The starting design is a 67-residue minibinder that rests two helices against its target, a response regulator from Cytophagales. Nothing here is measured in an experiment: structures and binding effects alike are computed predictions.

Target sequence: MPQIKNVLLVDDDSASNFIAQRLLKKVNSIEHISTTLNGKEALDFVEKHQGQDTYPDLILLDINMPVMNGFEFLEHFQRFSFSGPVRIVLLTSSISPKDVETASLYNIGEFINKPLTADKVQQLVLGA

Starting design: SEFRRAKRNSRRRYYQRLRSYRRRMYRRYRSNGGMTRATLRRRIRRFMRRTRRMYRAKFKALRAANQ

This is the structural model for those sequences.
Amino acid sequence: MPQIKNVLLVDDDSASNFIAQRLLKKVNSIEHISTTLNGKEALDFVEKHQGQDTYPDLILLDINMPVMNGFEFLEHFQRFSFSGPVRIVLLTSSISPKDVETASLYNIGEFINKPLTADKVQQLVLGA
Amino acid sequence: SEFRRAKRNSRRRYYQRLRSYRRRMYRRYRSNGGMTRATLRRRIRRFMRRTRRMYRAKFKALRAANQ
Repeated sequence: MPQIKNVLLVDDDSASNFIAQRLLKKVNSIEHISTTLNGKEALDFVEKHQGQDTYPDLILLDINMPVMNGFEFLEHFQRFSFSGPVRIVLLTSSISPKDVETASLYNIGEFINKPLTADKVQQLVLGA
Repeated sequence: SEFRRAKRNSRRRYYQRLRSYRRRMYRRYRSNGGMTRATLRRRIRRFMRRTRRMYRAKFKALRAANQ
């Protein structure tokens, strides 16, 4: 499993982003942590960084966001050519059966219940 | 500070979530859906308890991340 180097946070909640940034900065392999506030910004980021060393290898994606939600992002994202393998983990305040079912349509099976914590980050890194 | 701004935003989103849910439930109650007043109160209380629990967990995580 490749080490996590470049993380893209996609979440409109500044508290969630603050928590994630502080926890992820403690992981030695992580070189870049980028934050976007909705799916539209995340698509723009991915398009801009495609083919670059800064292209994300992990996306932590919130489902409920304004402008473009997490599932809308996934629908558009699957049309991009990958510069390398990208692992997508859904970050959610509540894991519902409906969200699990919808995520499976995009081949997403990894979920983390908010808030992110040190032990959840450890599991994320080890599970890579 | 970034921590203080994150804390303020978390509190604001918490109250906004409660307000939004109350508004939706009262609309359903008024729109003649067979919901009783007792059911309305029970759903609001349950949502408030769950949402407060989630907010407290987020606040604890926020403090830990700030250490």

On the binder's first helix, Glu2, Phe3 and Ala6 gather around target Phe18, Asn9 hydrogen-bonds to target Ser14, and Arg13 forms salt bridges with target Asp12 and Asp13. On its second helix, Met54 lies against target Ser93, Ala57 and Ala61 meet target Pro115, and Lys58 also pairs with target Asp13. Binder Leu62, Ala65 and Asn66 cover the target helix that carries Ala15, Phe18, Ile19 and Arg22.

Each trial makes one or two swaps in the parent, the best design so far, and is judged against it.

## Trial 1: E2Q and N66Q

Swapping in two glutamines, E2Q and N66Q, gives a predicted loss. Both original residues touch target Phe18, from opposite ends of the binder chain. The variant cannot be placed reliably on the target, so neither swap can be singled out.

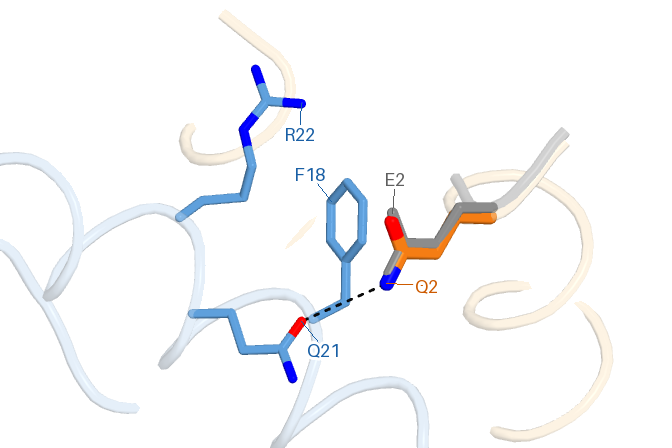
E2Q near target Phe18, Gln21 and Arg22, with the old side chain gray, the new one orange and target residues blue. Here and below, any dashes link polar atoms that lie close in one sampled model; the text follows the consensus of the predictions, so the two can differ.

## Trial 2: E2F and A65I

With E2F and A65I, predicted affinity falls sharply. Binder Glu2 touches target Phe18, while Ala65 nestles among target Phe18, Ile19 and Arg22. Larger hydrophobic groups could bury more surface, but they need room. Crowding is only a guess, since the variant's pose is uncertain.

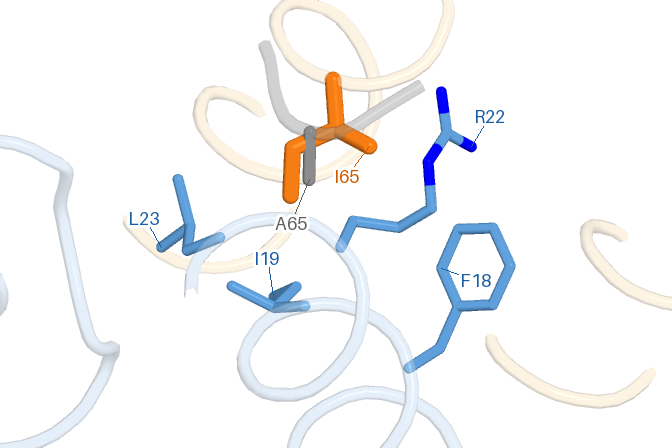
A65I among target Phe18, Ile19, Arg22 and Leu23.

## Trial 3: L62Y and N66W

L62Y with N66W makes a much poorer predicted binder. In the parent, Leu62 fits against target Ala15, Phe18 and Ile19, and Asn66 borders the same Phe18. Two large rings may overfill this patch, though there is no dependable model of their contacts.

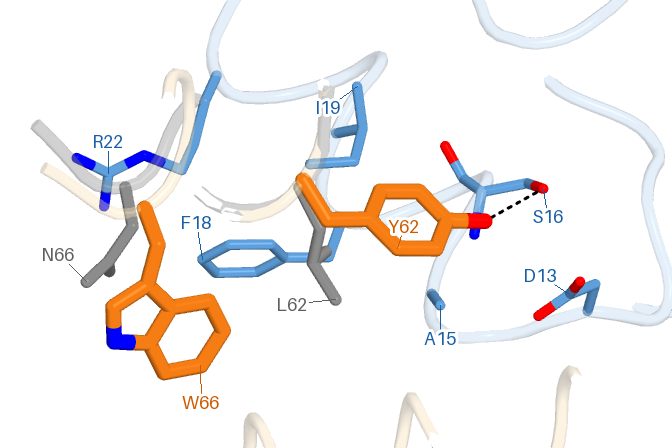
L62Y and N66W beside target Ala15, Phe18, Ile19 and Arg22.

## Trial 4: A6G and A61V

The pair A6G and A61V brings a large predicted loss. Glycine removes the methyl group facing target Ala15 and Phe18, and valine adds a branch beside target Pro115. Both also favor helices less than alanine does. Fit or helix stability could be responsible, but the new binding arrangement is unresolved.

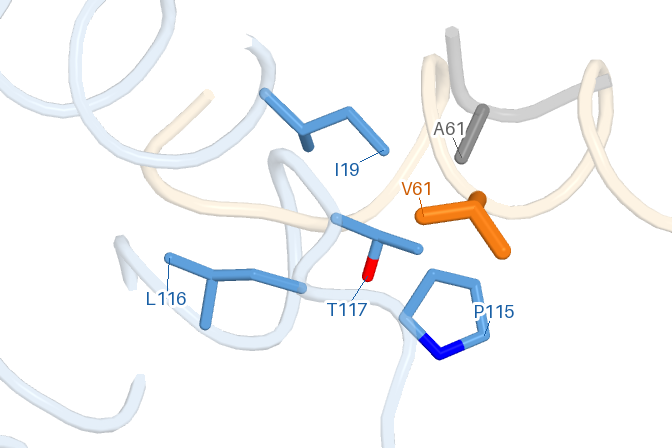
A61V laid onto the parent's pose, near target Ile19, Pro115, Leu116 and Thr117.

## Trial 5: R13N

R13N alone lowers predicted affinity steeply. Binder Arg13 reaches the acidic loop residues Asp12 and Asp13 of the target, whereas asparagine is short and neutral. The variant has no convincing placement, which suggests that this charge pairing helps anchor the binder.

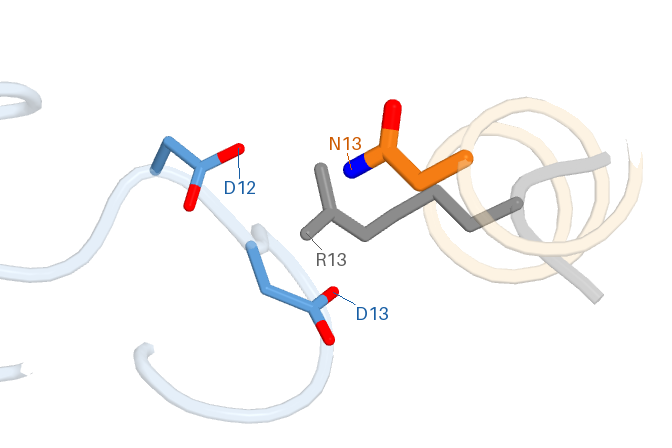
R13N opposite target Asp12 and Asp13.

## Trial 6: N66E

The N66E variant is a poorer predicted binder. Asn66 leans on target Phe18; the glutamate instead has a backbone hydrogen bond with target Arg22. That bond apparently does not repay the lost contact with the ring. The starting design remains the parent.

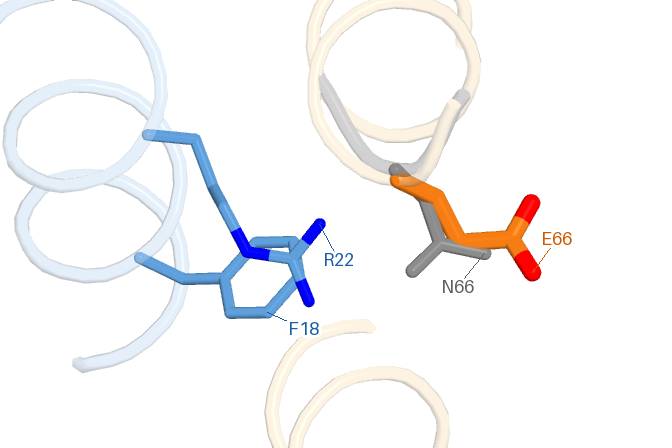
N66E beside target Phe18 and Arg22.

## Trial 7: Y21G and M54L

Together, Y21G and M54L yield a predicted gain. Binder position 21 has no lasting contact with the target before or after, and Leu54 only grazes target Ser93, where methionine sits more snugly. The contacts do not explain the gain or show which swap matters. Both pass into the new parent.

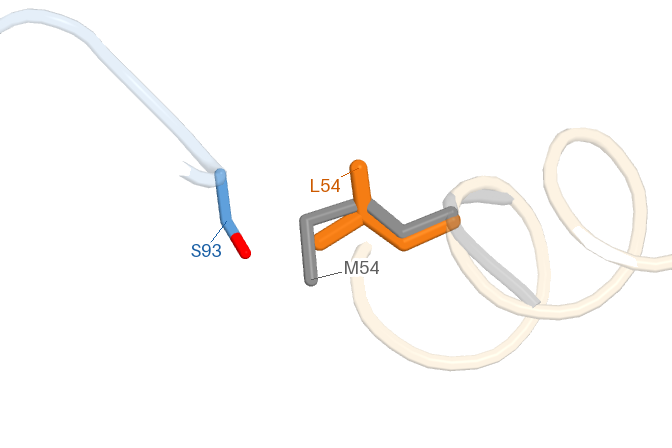
M54L next to target Ser93.

## Trial 8: R13N and N66W

Combining R13N with N66W produces a large predicted loss. The swaps remove the charge facing target Asp12 and Asp13 and put a bulky ring by target Phe18, leaving the pose in doubt. Trial 5 suggests that R13N could be enough, so this says little about tryptophan.

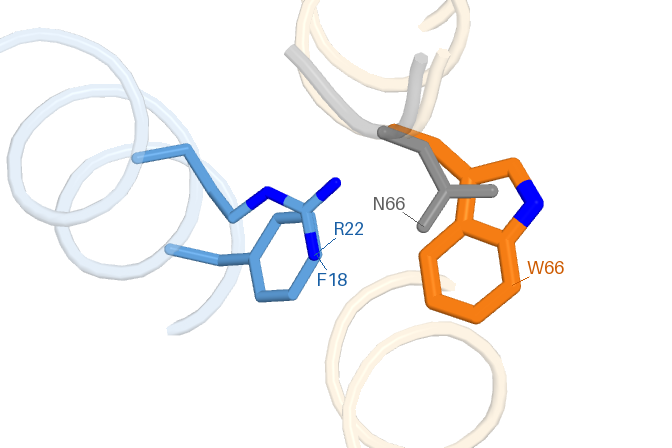
N66W near target Phe18 and Arg22.

## Trial 9: A65L

After the single swap A65L, predicted affinity falls a long way. In this parent, Ala65 sits against target Ile19 and Arg22, with a backbone hydrogen bond to the latter. No trustworthy pose emerges for the variant. Leucine seems hard to accommodate here, at least in this sequence.

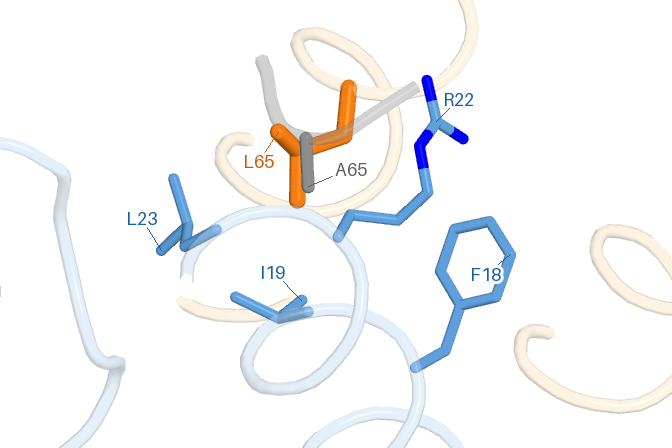
A65L facing target Phe18, Ile19, Arg22 and Leu23.

## Trial 10: K58T

K58T makes a better predicted binder. The salt bridge from Lys58 to target Asp13 disappears, and threonine only brushes target Ala15, Ile19 and Pro115. Elsewhere, however, binder Leu54 now rests against target Ser93 and Lys114. The shorter side chain may let the second helix settle more closely, outweighing a salt bridge to an aspartate that binder Arg13 already serves. Thr58 is carried forward.

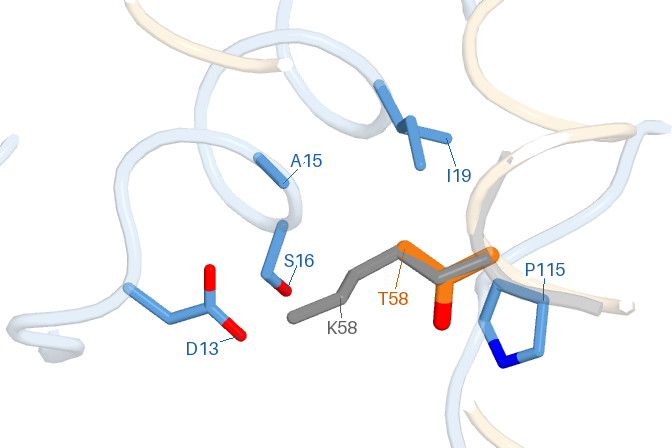
K58T among target Asp13, Ala15, Ile19 and Pro115.

## Trial 11: S10A and F59R

With S10A and F59R, predicted affinity rises. Binder position 10 skims target Ala15 either way, and position 59 makes no steady contact, so the interface offers no clear explanation. Alanine may stabilize the helix, or arginine may suit an exposed site better than phenylalanine. The parent takes on both swaps.

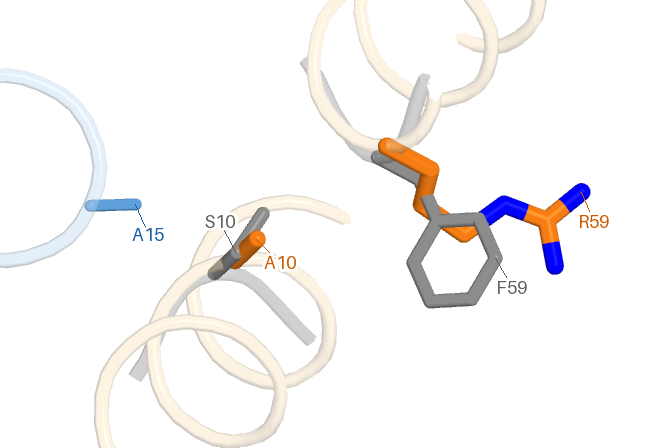
S10A and F59R, shown with target Ala15.

## Trial 12: A65D

A65D results in a large predicted loss. Aspartate keeps the contact and backbone hydrogen bond with target Arg22 but trades target Ile19 for Leu23, while binder Asn66 leaves target Phe18. An acid near an arginine can be favorable, yet here the cost of drawing a charge out of water beside hydrophobic residues probably dominates.

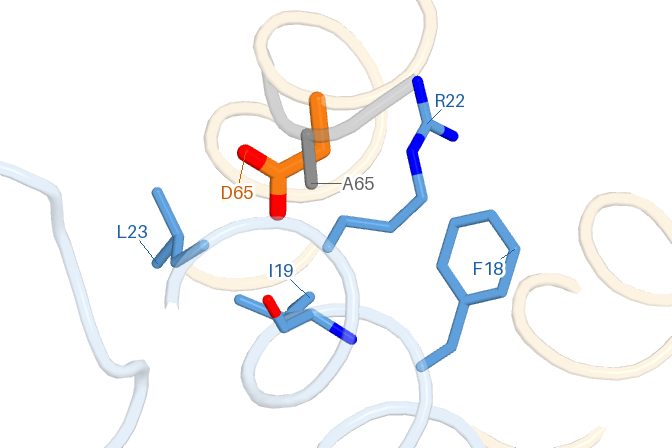
A65D beside target Phe18, Ile19, Arg22 and Leu23.

## Trial 13: A61R

The design carrying A61R is a far poorer predicted binder. Arginine touches target Ile19 and Pro115 just as alanine does, but binder Ala57 loses target Pro115 and binder Asn9 loses its hydrogen bond to target Ser14. Changes on both helices suggest that the long side chain wedges the binder out of position.

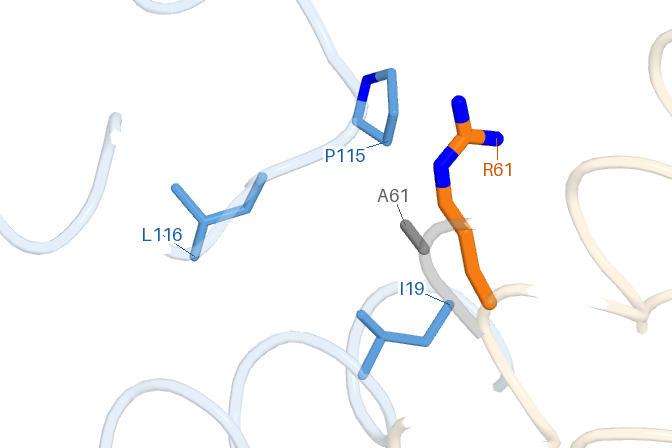
A61R against target Ile19, Pro115 and Leu116.

## Trial 14: A6L and L54V

When A6L accompanies L54V, predicted affinity falls. Leu6 keeps target Phe18 and adds Ser14, but binder Glu2 and Asn66 both lose touch with that ring. Val54 scarcely reaches target Ser93 and Lys114, which leucine contacts well. Extra bulk at one site, shorter reach at the other, or both could account for the loss.

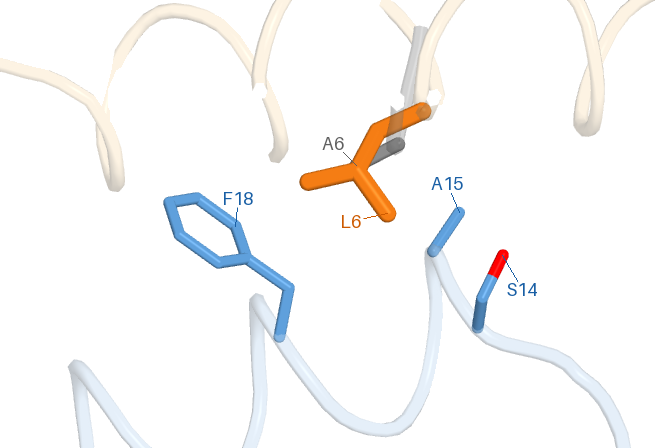
A6L near target Ser14, Ala15 and Phe18.

## Trial 15: R5Q and N9S

R5Q and N9S leave predicted affinity about level. Gln5 picks up a faint contact with target Ser14 that arginine lacks. Ser9 keeps a hydrogen bond to that serine but gives up asparagine's packing and its bonds to the backbone of target Ser14 and Ala15. The remaining bond may suffice, or Gln5 may compensate. Neither swap is kept.

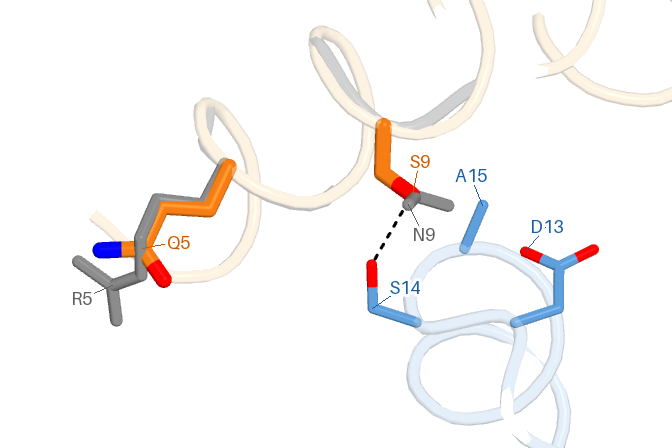
N9S and R5Q alongside target Asp13, Ser14 and Ala15.

## Trial 16: S20D and A65L

S20D plus A65L makes essentially no difference to predicted binding. Binder position 20 stays off the interface. Leu65 touches target Ile19, Arg22 and now Leu23, without alanine's backbone hydrogen bond. Binder Phe3 gains target Arg22, but binder Arg13, Leu62 and Asn66 lose, respectively, the salt bridge to target Asp13 and contacts with target Ala15 and Phe18. Binder Arg17 also nears the like-charged target Lys114.

These changes may roughly cancel, and the parent stands. The contrast with trial 9 suggests that tolerance for Leu65 depends on the rest of the sequence, whether S20D or the swaps adopted in between.

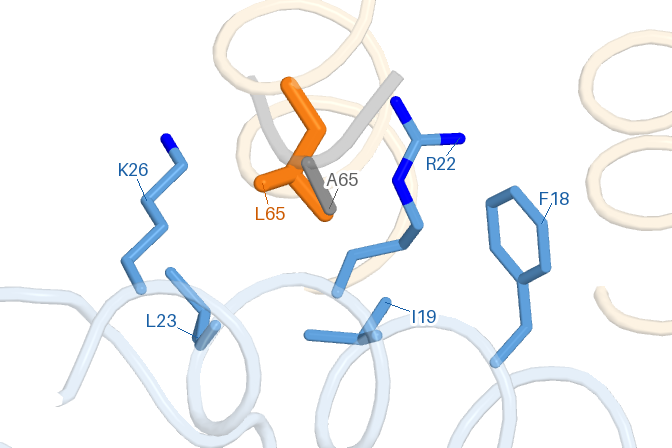
A65L with target Phe18, Ile19, Arg22, Leu23 and Lys26.

## The final design and what the target favors

The best design comes from trial 11. It carries S10A, Y21G, M54L, K58T and F59R, has a confidently modelled interface, and is a far better predicted binder than the start.

Final design: SEFRRAKRNARRRYYQRLRSGRRRMYRRYRSNGGMTRATLRRRIRRFMRRTRRLYRATRKALRAANQ

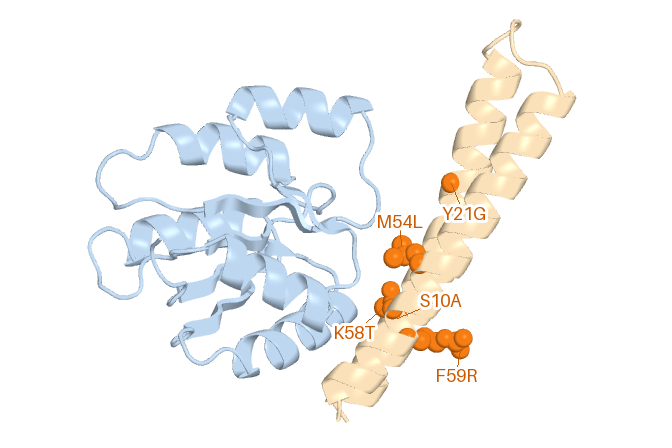
The whole final complex, with the target pale blue, the binder pale orange and side chains that differ from the start as orange spheres.

On the binder's first helix, the predictions favor a long, positive side chain at position 13, facing target Asp12 and Asp13, and a small hydrogen-bonding one at position 9, facing target Ser14. Around target Phe18, they favor keeping binder Glu2, Phe3, Ala6, Leu62 and Asn66, with the leucine also covering target Ala15 and Ile19.

Along the second helix, they favor a close, mostly nonpolar fit: alanines at 57 and 61 against target Pro115, alanine at 65 against target Ile19 and Arg22, and compact threonine over lysine at 58. Leucine at 54 reaches target Ser93 and Lys114, though its own contribution is never isolated.

The predictions argue against replacing binder Arg13 with a short, neutral residue, putting a long side chain at 61, or placing an acid at 65 or 66. Added bulk around target Phe18 is risky, and leucine at binder position 65 appears only in designs that at best break even.